The target is a globin-like protein from Gigantopelta aegis.

Target sequence: MADVKKIWNDVIAKDLQGHGVKILVKFLTVCPDQQPLFKKFASVPVGSLAENSDVAKLAVTVMTKLGEFINSSNLANDTKALAAGHKTMNITLTNFQKIFPIIAHYASANAGGDKASWMTALNAIGSAIDANQK

Starting binder sequence: SLSPGERQRRIEARKVDVKARLDKAEKIQVKQLKEEKKREGLSKEEFEYAEKQIRLVKQSLKNLIKLAKDDDELDLAENLLKVREKEIQ

In silico complex, binder last:
């Protein structure tokens, strides 16, 4: 199993905005039913998302939180606030599970490590979020 | 190990399989939506919006499968489909 924490910190953390924008644009390209969840850019054409400032802001926020979770020694505690906030918006494990393959594929191709190792880390995060929403 | 020609034939066979699973998943989702409309009394507008979302996702995954050049790209399409297949169950 690859050390995704080390790869994240050595490569991905060096440009959270750039990587995050690419991940979000790919996500919304292949999962167009998820775009309405993001009210600030719900109606922005997919071809314009990469240059949208609200997408860039969300990308930094998402990648910052993801890095915190990948580096976490206590996911149950660290995911409490995010789980609660997303529960009030009806955003659950199923929604997170749609972006995880996008992240794993991107990270493996652009930073390193095997996709299975990335999915293991992401699924642990998803399970902690799910547990805090019950 | 496979020759280049054998590898390409295997990729194309894999694409046929993933497309068939995608088509099946769409049919099940549309059937479930029709049953929901009957049971829950969905308006015409609610039904049409939901059906459009199902078709948009199918088209997006179909394009991803079509454009996949290797197993890594096809793995992405298949993994996204697996998430959707779990939602149907």

All structures and effects described here are computed predictions, not measurements.

## Design 1: R84N/E87N

In the binder's third helix, R84 forms a salt bridge with target D33 and lies against target K98, while E87 pairs with K98 and touches target T94. Relative to the starting binder, our first reference, R84N/E87N sharply lowers predicted affinity. No reliable binding pose emerges. Short, neutral asparagines probably cannot replace these long, charged side chains, although the two effects cannot be separated.

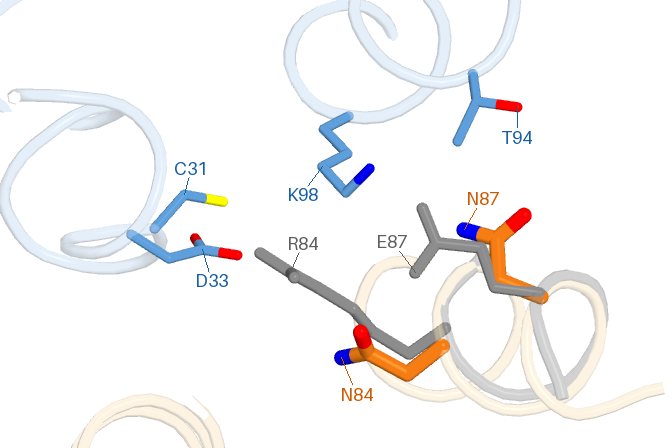
R84N/E87N overlaid on the reference pose near target C31, D33, T94 and K98, with old side chains gray, new ones orange and target residues blue. The close-ups each come from a single predicted structure, whose polar contacts are dashed; only those that persist from model to model count as bonds in the text.

## Design 2: R84Y

R84Y replaces only the arginine, which sits between the target's favorable D33 and like-charged K98. According to the prediction, the binder holds the target about as well as before, and the reference stays. The tyrosine hydrogen-bonds to D33 and packs against target C31, D33 and K98. These contacts, with relief from charge repulsion, may offset the lost salt bridge.

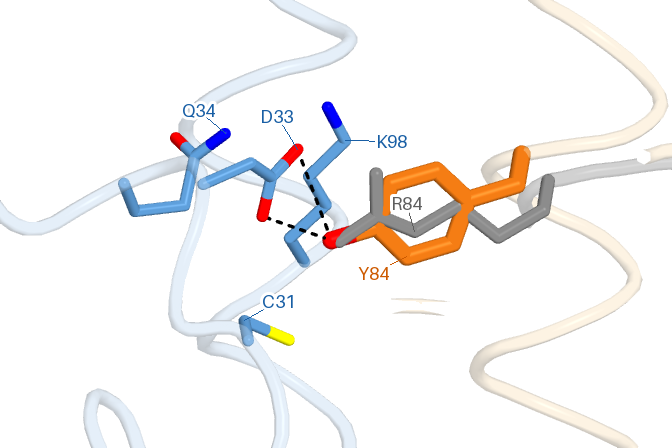
R84Y beside target C31, D33, Q34 and K98.

## Design 3: L80I

Binder L80, in the third helix, rests on a hydrophobic patch formed by target V30, P101 and I102. After L80I, the binder is predicted to bind more loosely, so leucine is retained. Isoleucine reaches V30 and I102 but misses P101, and binder E87 loses touch with target T94. Branching nearer the backbone may fit less well in this setting.

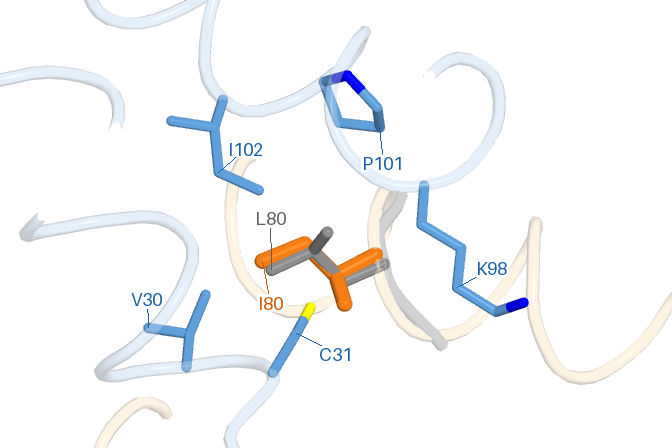
L80I among target V30, C31, K98, P101 and I102.

## Design 4: E40K

E40K reverses a charge in the binder's first helix, at a position with no steady target contact. The replacement is predicted to help binding, and this design becomes the reference. The lysine makes no steady contact either, so the contacts do not explain the gain.

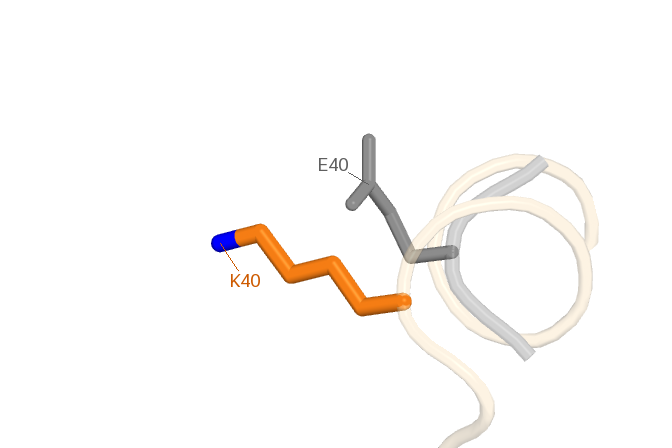
E40K, with no target residue close enough to be drawn.

## Design 5: V57K

V57, in the binder's second helix, lies against target P32 and D33. Per the model, V57K probably lowers affinity greatly, and it is discarded. The complex has no dependable pose. Although lysine could in principle pair with D33, its long, charged side chain probably suits this close-packed site poorly.

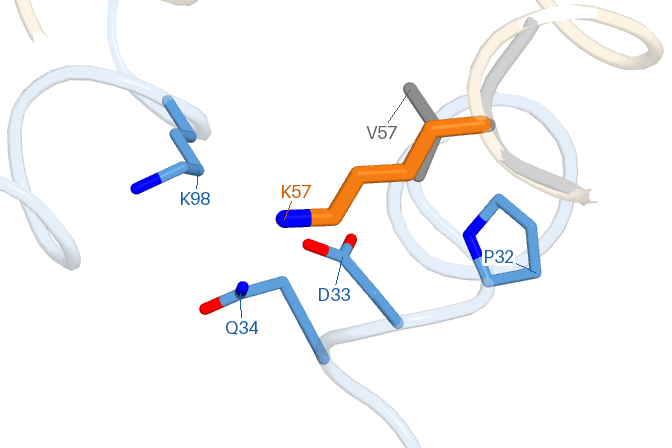
V57K overlaid on the reference pose near target P32, D33, Q34 and K98.

## Design 6: L61Y/K86Q/E87M

Binder L61, in the second helix, only grazes target V30. In the third helix, K86 brushes target Q97 and E87 pairs with target K98. The computed verdict on L61Y/K86Q/E87M is a large loss, leaving the reference unchanged. The binder finds no convincing placement. Removal of the salt bridge is one plausible cause, and crowding by the tyrosine is another.

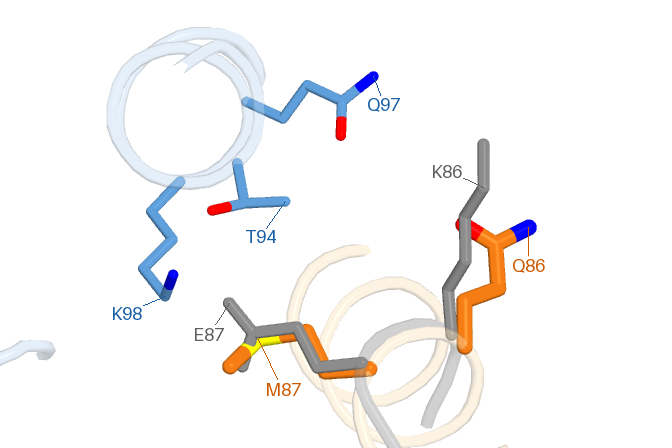
E87M and K86Q overlaid on the reference pose near target T94, Q97 and K98.

## Design 7: L64Y/D75L/E87M

L64, in the binder's second helix, packs against target V30, while binder D75 and E87 form salt bridges with target K115 and K98. Against the reference, L64Y/D75L/E87M greatly lowers predicted affinity and is set aside. Again the pose is uncertain. Giving up two ion pairs while enlarging a packing residue may be too disruptive. Designs 6 and 7 share E87M, but neither isolates it.

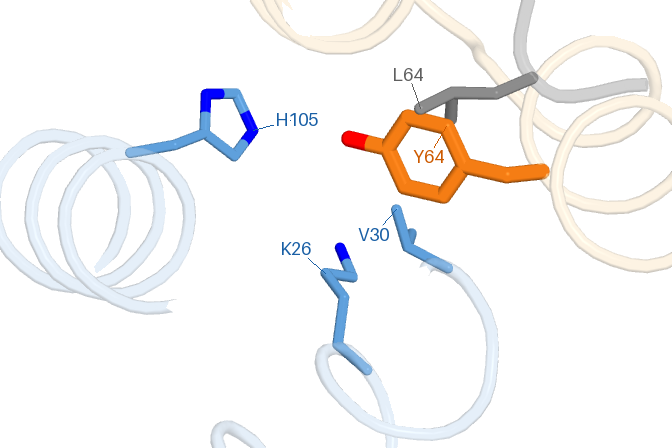
L64Y near target K26, V30 and H105.

## Design 8: Q53Y/L56K

On the binder's second helix, Q53 touches target D33 and L56 makes marginal contact with target P32. According to the prediction, Q53Y/L56K makes the binder better at holding the target, and the pair joins E40K in the reference. Y53 spreads across target P32, D33 and P36, while K56 settles against P32. Aromatic rings and the hydrocarbon stem of lysine can both pack well on proline, so either replacement may contribute.

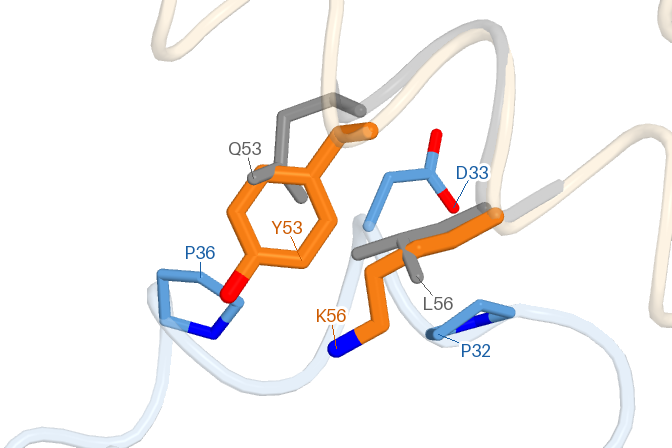
Q53Y/L56K beside target P32, D33 and P36.

## Design 9: A50K/L80I/R84Y

A50, in the binder's second helix, has no steady target contact. Binder L80 covers target V30, P101 and I102, and R84 lies between target D33 and K98. After A50K/L80I/R84Y, the binder is predicted to bind more tightly, and all three replacements enter the reference.

K50 makes no steady contact, I80 now reaches the whole hydrophobic patch, and Y84 repeats its contacts from design 2. Binder V83 gains contact with target T94, and the hydrogen bond from binder S60 moves from the backbone of target T29 to that of V30. Earlier, L80I alone was unfavorable and R84Y neutral. The two may fit better together, but A50K or the intervening replacements could also account for the difference.

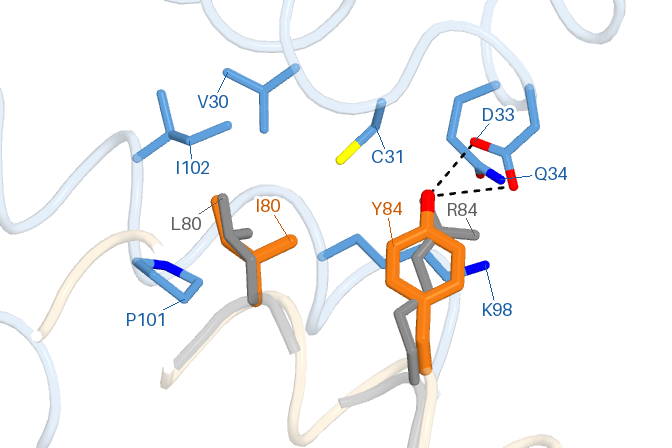
L80I and R84Y among target V30, C31, D33, Q34, K98, P101 and I102.

## Design 10: V57I

V57I adds one carbon to the binder valine that contacts target P32 and D33. This replacement is predicted to hinder binding, so valine stays. Isoleucine keeps the D33 contact but loses P32. Together with V57K, this suggests a site with little room for anything larger than valine.

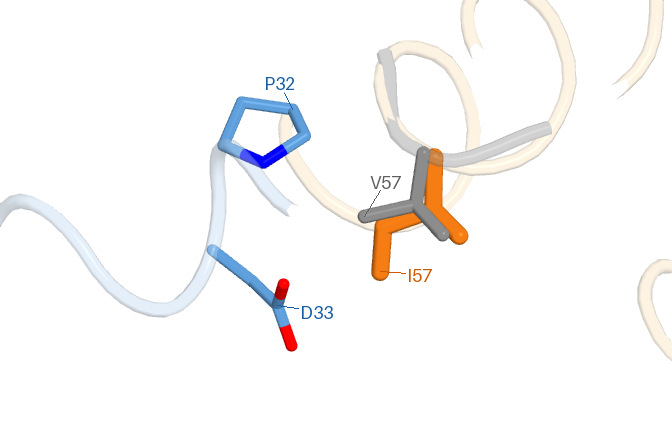
V57I beside target P32 and D33.

## Design 11: I80L/Y84N

Binder I80 sits on target V30, P101 and I102, while Y84 packs against target C31, D33 and K98 and hydrogen-bonds to D33. Per the model, I80L/Y84N probably causes a steep drop in affinity, and the reference stands. Leucine still covers the patch, but asparagine only skims K98, and binder Y53 loses target P36. Since leucine was tolerated beside Y84 in design 2, the short asparagine is the likelier cause, though it is not tested alone.

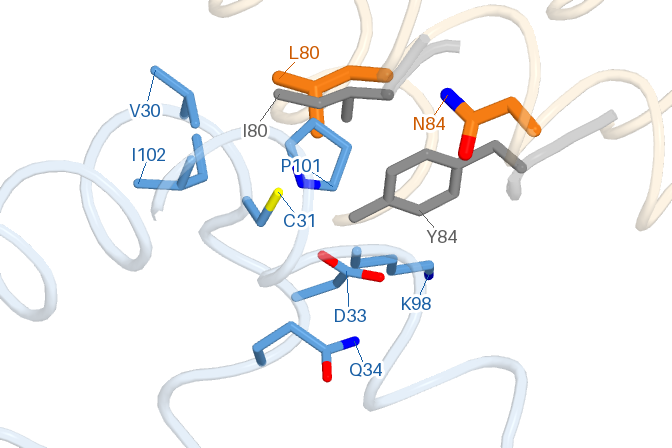
I80L/Y84N among target V30, C31, D33, Q34, K98, P101 and I102.

## Design 12: V83I

V83, in the binder's third helix, nestles against target T94, Q97 and K98. The computed verdict on V83I is neutral, and it is not carried forward. Isoleucine touches the same residues, suggesting that the extra carbon is accommodated but adds little.

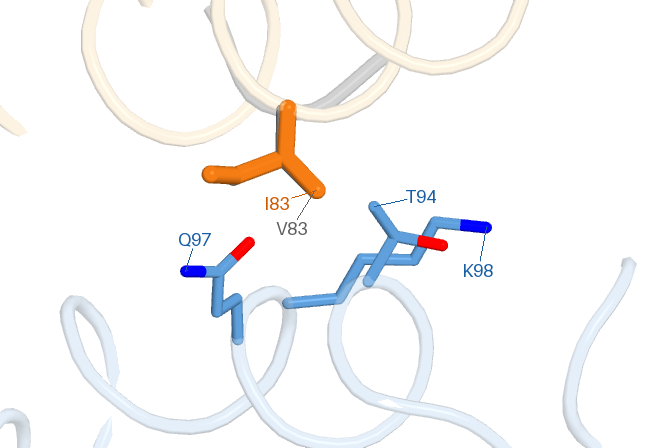
V83I beside target T94, Q97 and K98.

## Design 13: I80R

I80R places a charged side chain where the binder's isoleucine meets target V30, P101 and I102. With the reference as baseline, it drastically lowers predicted affinity and is dropped. No well-defined complex is obtained. Burying arginine against a nonpolar patch, close to the positive target K98, is probably costly.

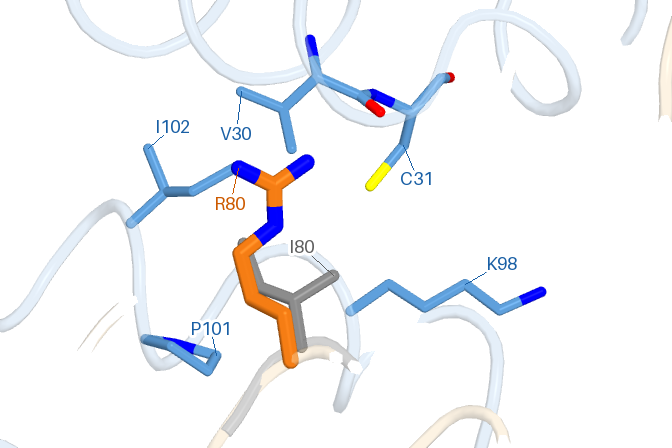
I80R overlaid on the reference pose near target V30, C31, K98, P101 and I102.

## Design 14: E87Y

Binder E87 now packs against and hydrogen-bonds to target T94, besides pairing with target K98. According to the prediction, E87Y makes the binder worse at holding the target, so glutamate remains. Tyrosine touches T94 and hydrogen-bonds to target Q97, but the salt bridge is gone and binder V83 loses T94. This single replacement supports the inference that a negative charge is useful here.

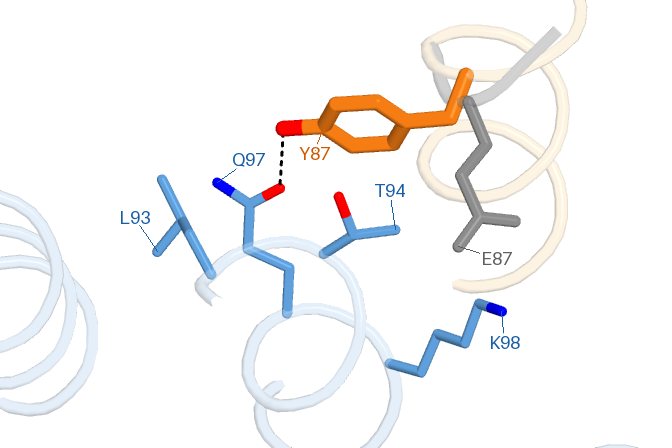
E87Y near target L93, T94, Q97 and K98.

## Design 15: Y53T

Binder Y53 spans target P32, D33 and P36. After Y53T, the binder is expected to bind more loosely, and the reference keeps its tyrosine. Threonine reaches only D33, and binder K56 also loses contact with P32. The ring's coverage of both prolines therefore appears to matter.

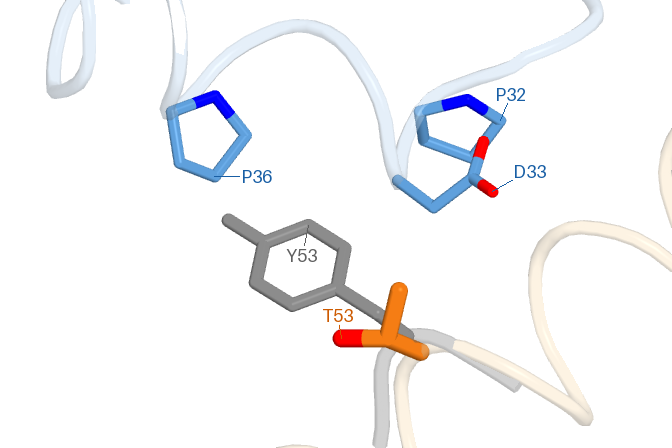
Y53T beside target P32, D33 and P36.

## Design 16: K86R

In the reference, binder K86 lies against target T94 and hydrogen-bonds to target Q97. K86R is predicted to have essentially no effect on binding and is not adopted. Arginine keeps the charge but makes only a glancing contact with Q97, suggesting that the lysine's contacts contribute little.

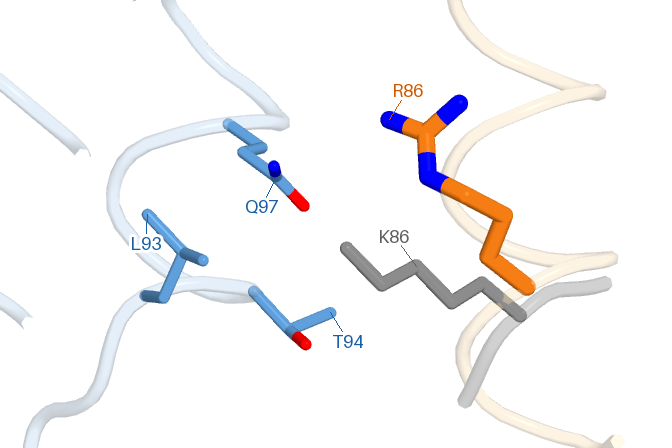
K86R near target L93, T94 and Q97.

## What the predictions favor

The best binder is design 9, which carries E40K/A50K/Q53Y/L56K/L80I/R84Y and is predicted to bind far better than the starting sequence, in a confidently modelled pose.

Final binder sequence: SLSPGERQRRIEARKVDVKARLDKAEKIQVKQLKEEKKRKGLSKEEFEYKEKYIRKVKQSLKNLIKLAKDDDELDLAENILKVYEKEIQ

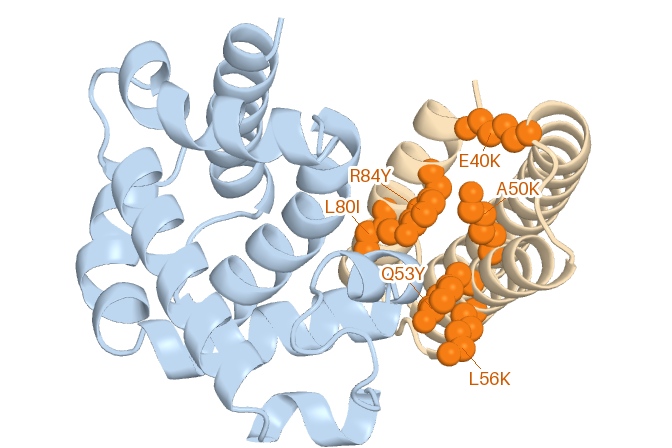
The final complex, with the target pale blue, the binder pale orange and side chains that differ from the start as orange spheres.

The binder's second and third helices carry the interface. On the second, the predictions favor an aromatic ring at 53 across target P32 and P36, accompanied by K56, and a compact valine at 57. Binder S60 and L64 contact target V30, and D72 on the third helix pairs with target K115, although none of these three is tested alone.

On the third helix, position 80 calls for an aliphatic side chain against target V30, P101 and I102, with L76 and N79 packing alongside. Whether leucine or isoleucine serves better may depend on the surrounding sequence. Position 84 favors a side chain long enough to reach target D33 and K98, tyrosine in the best design, and position 87 favors glutamate opposite K98. Positions 83 and 86 tolerate conservative replacements, and lysine at 40 helps for reasons the contacts do not reveal.

The predictions argue against enlarging the binder's residue 57, shrinking 53 or 84, putting arginine at 80, and giving up the negative charge at 87.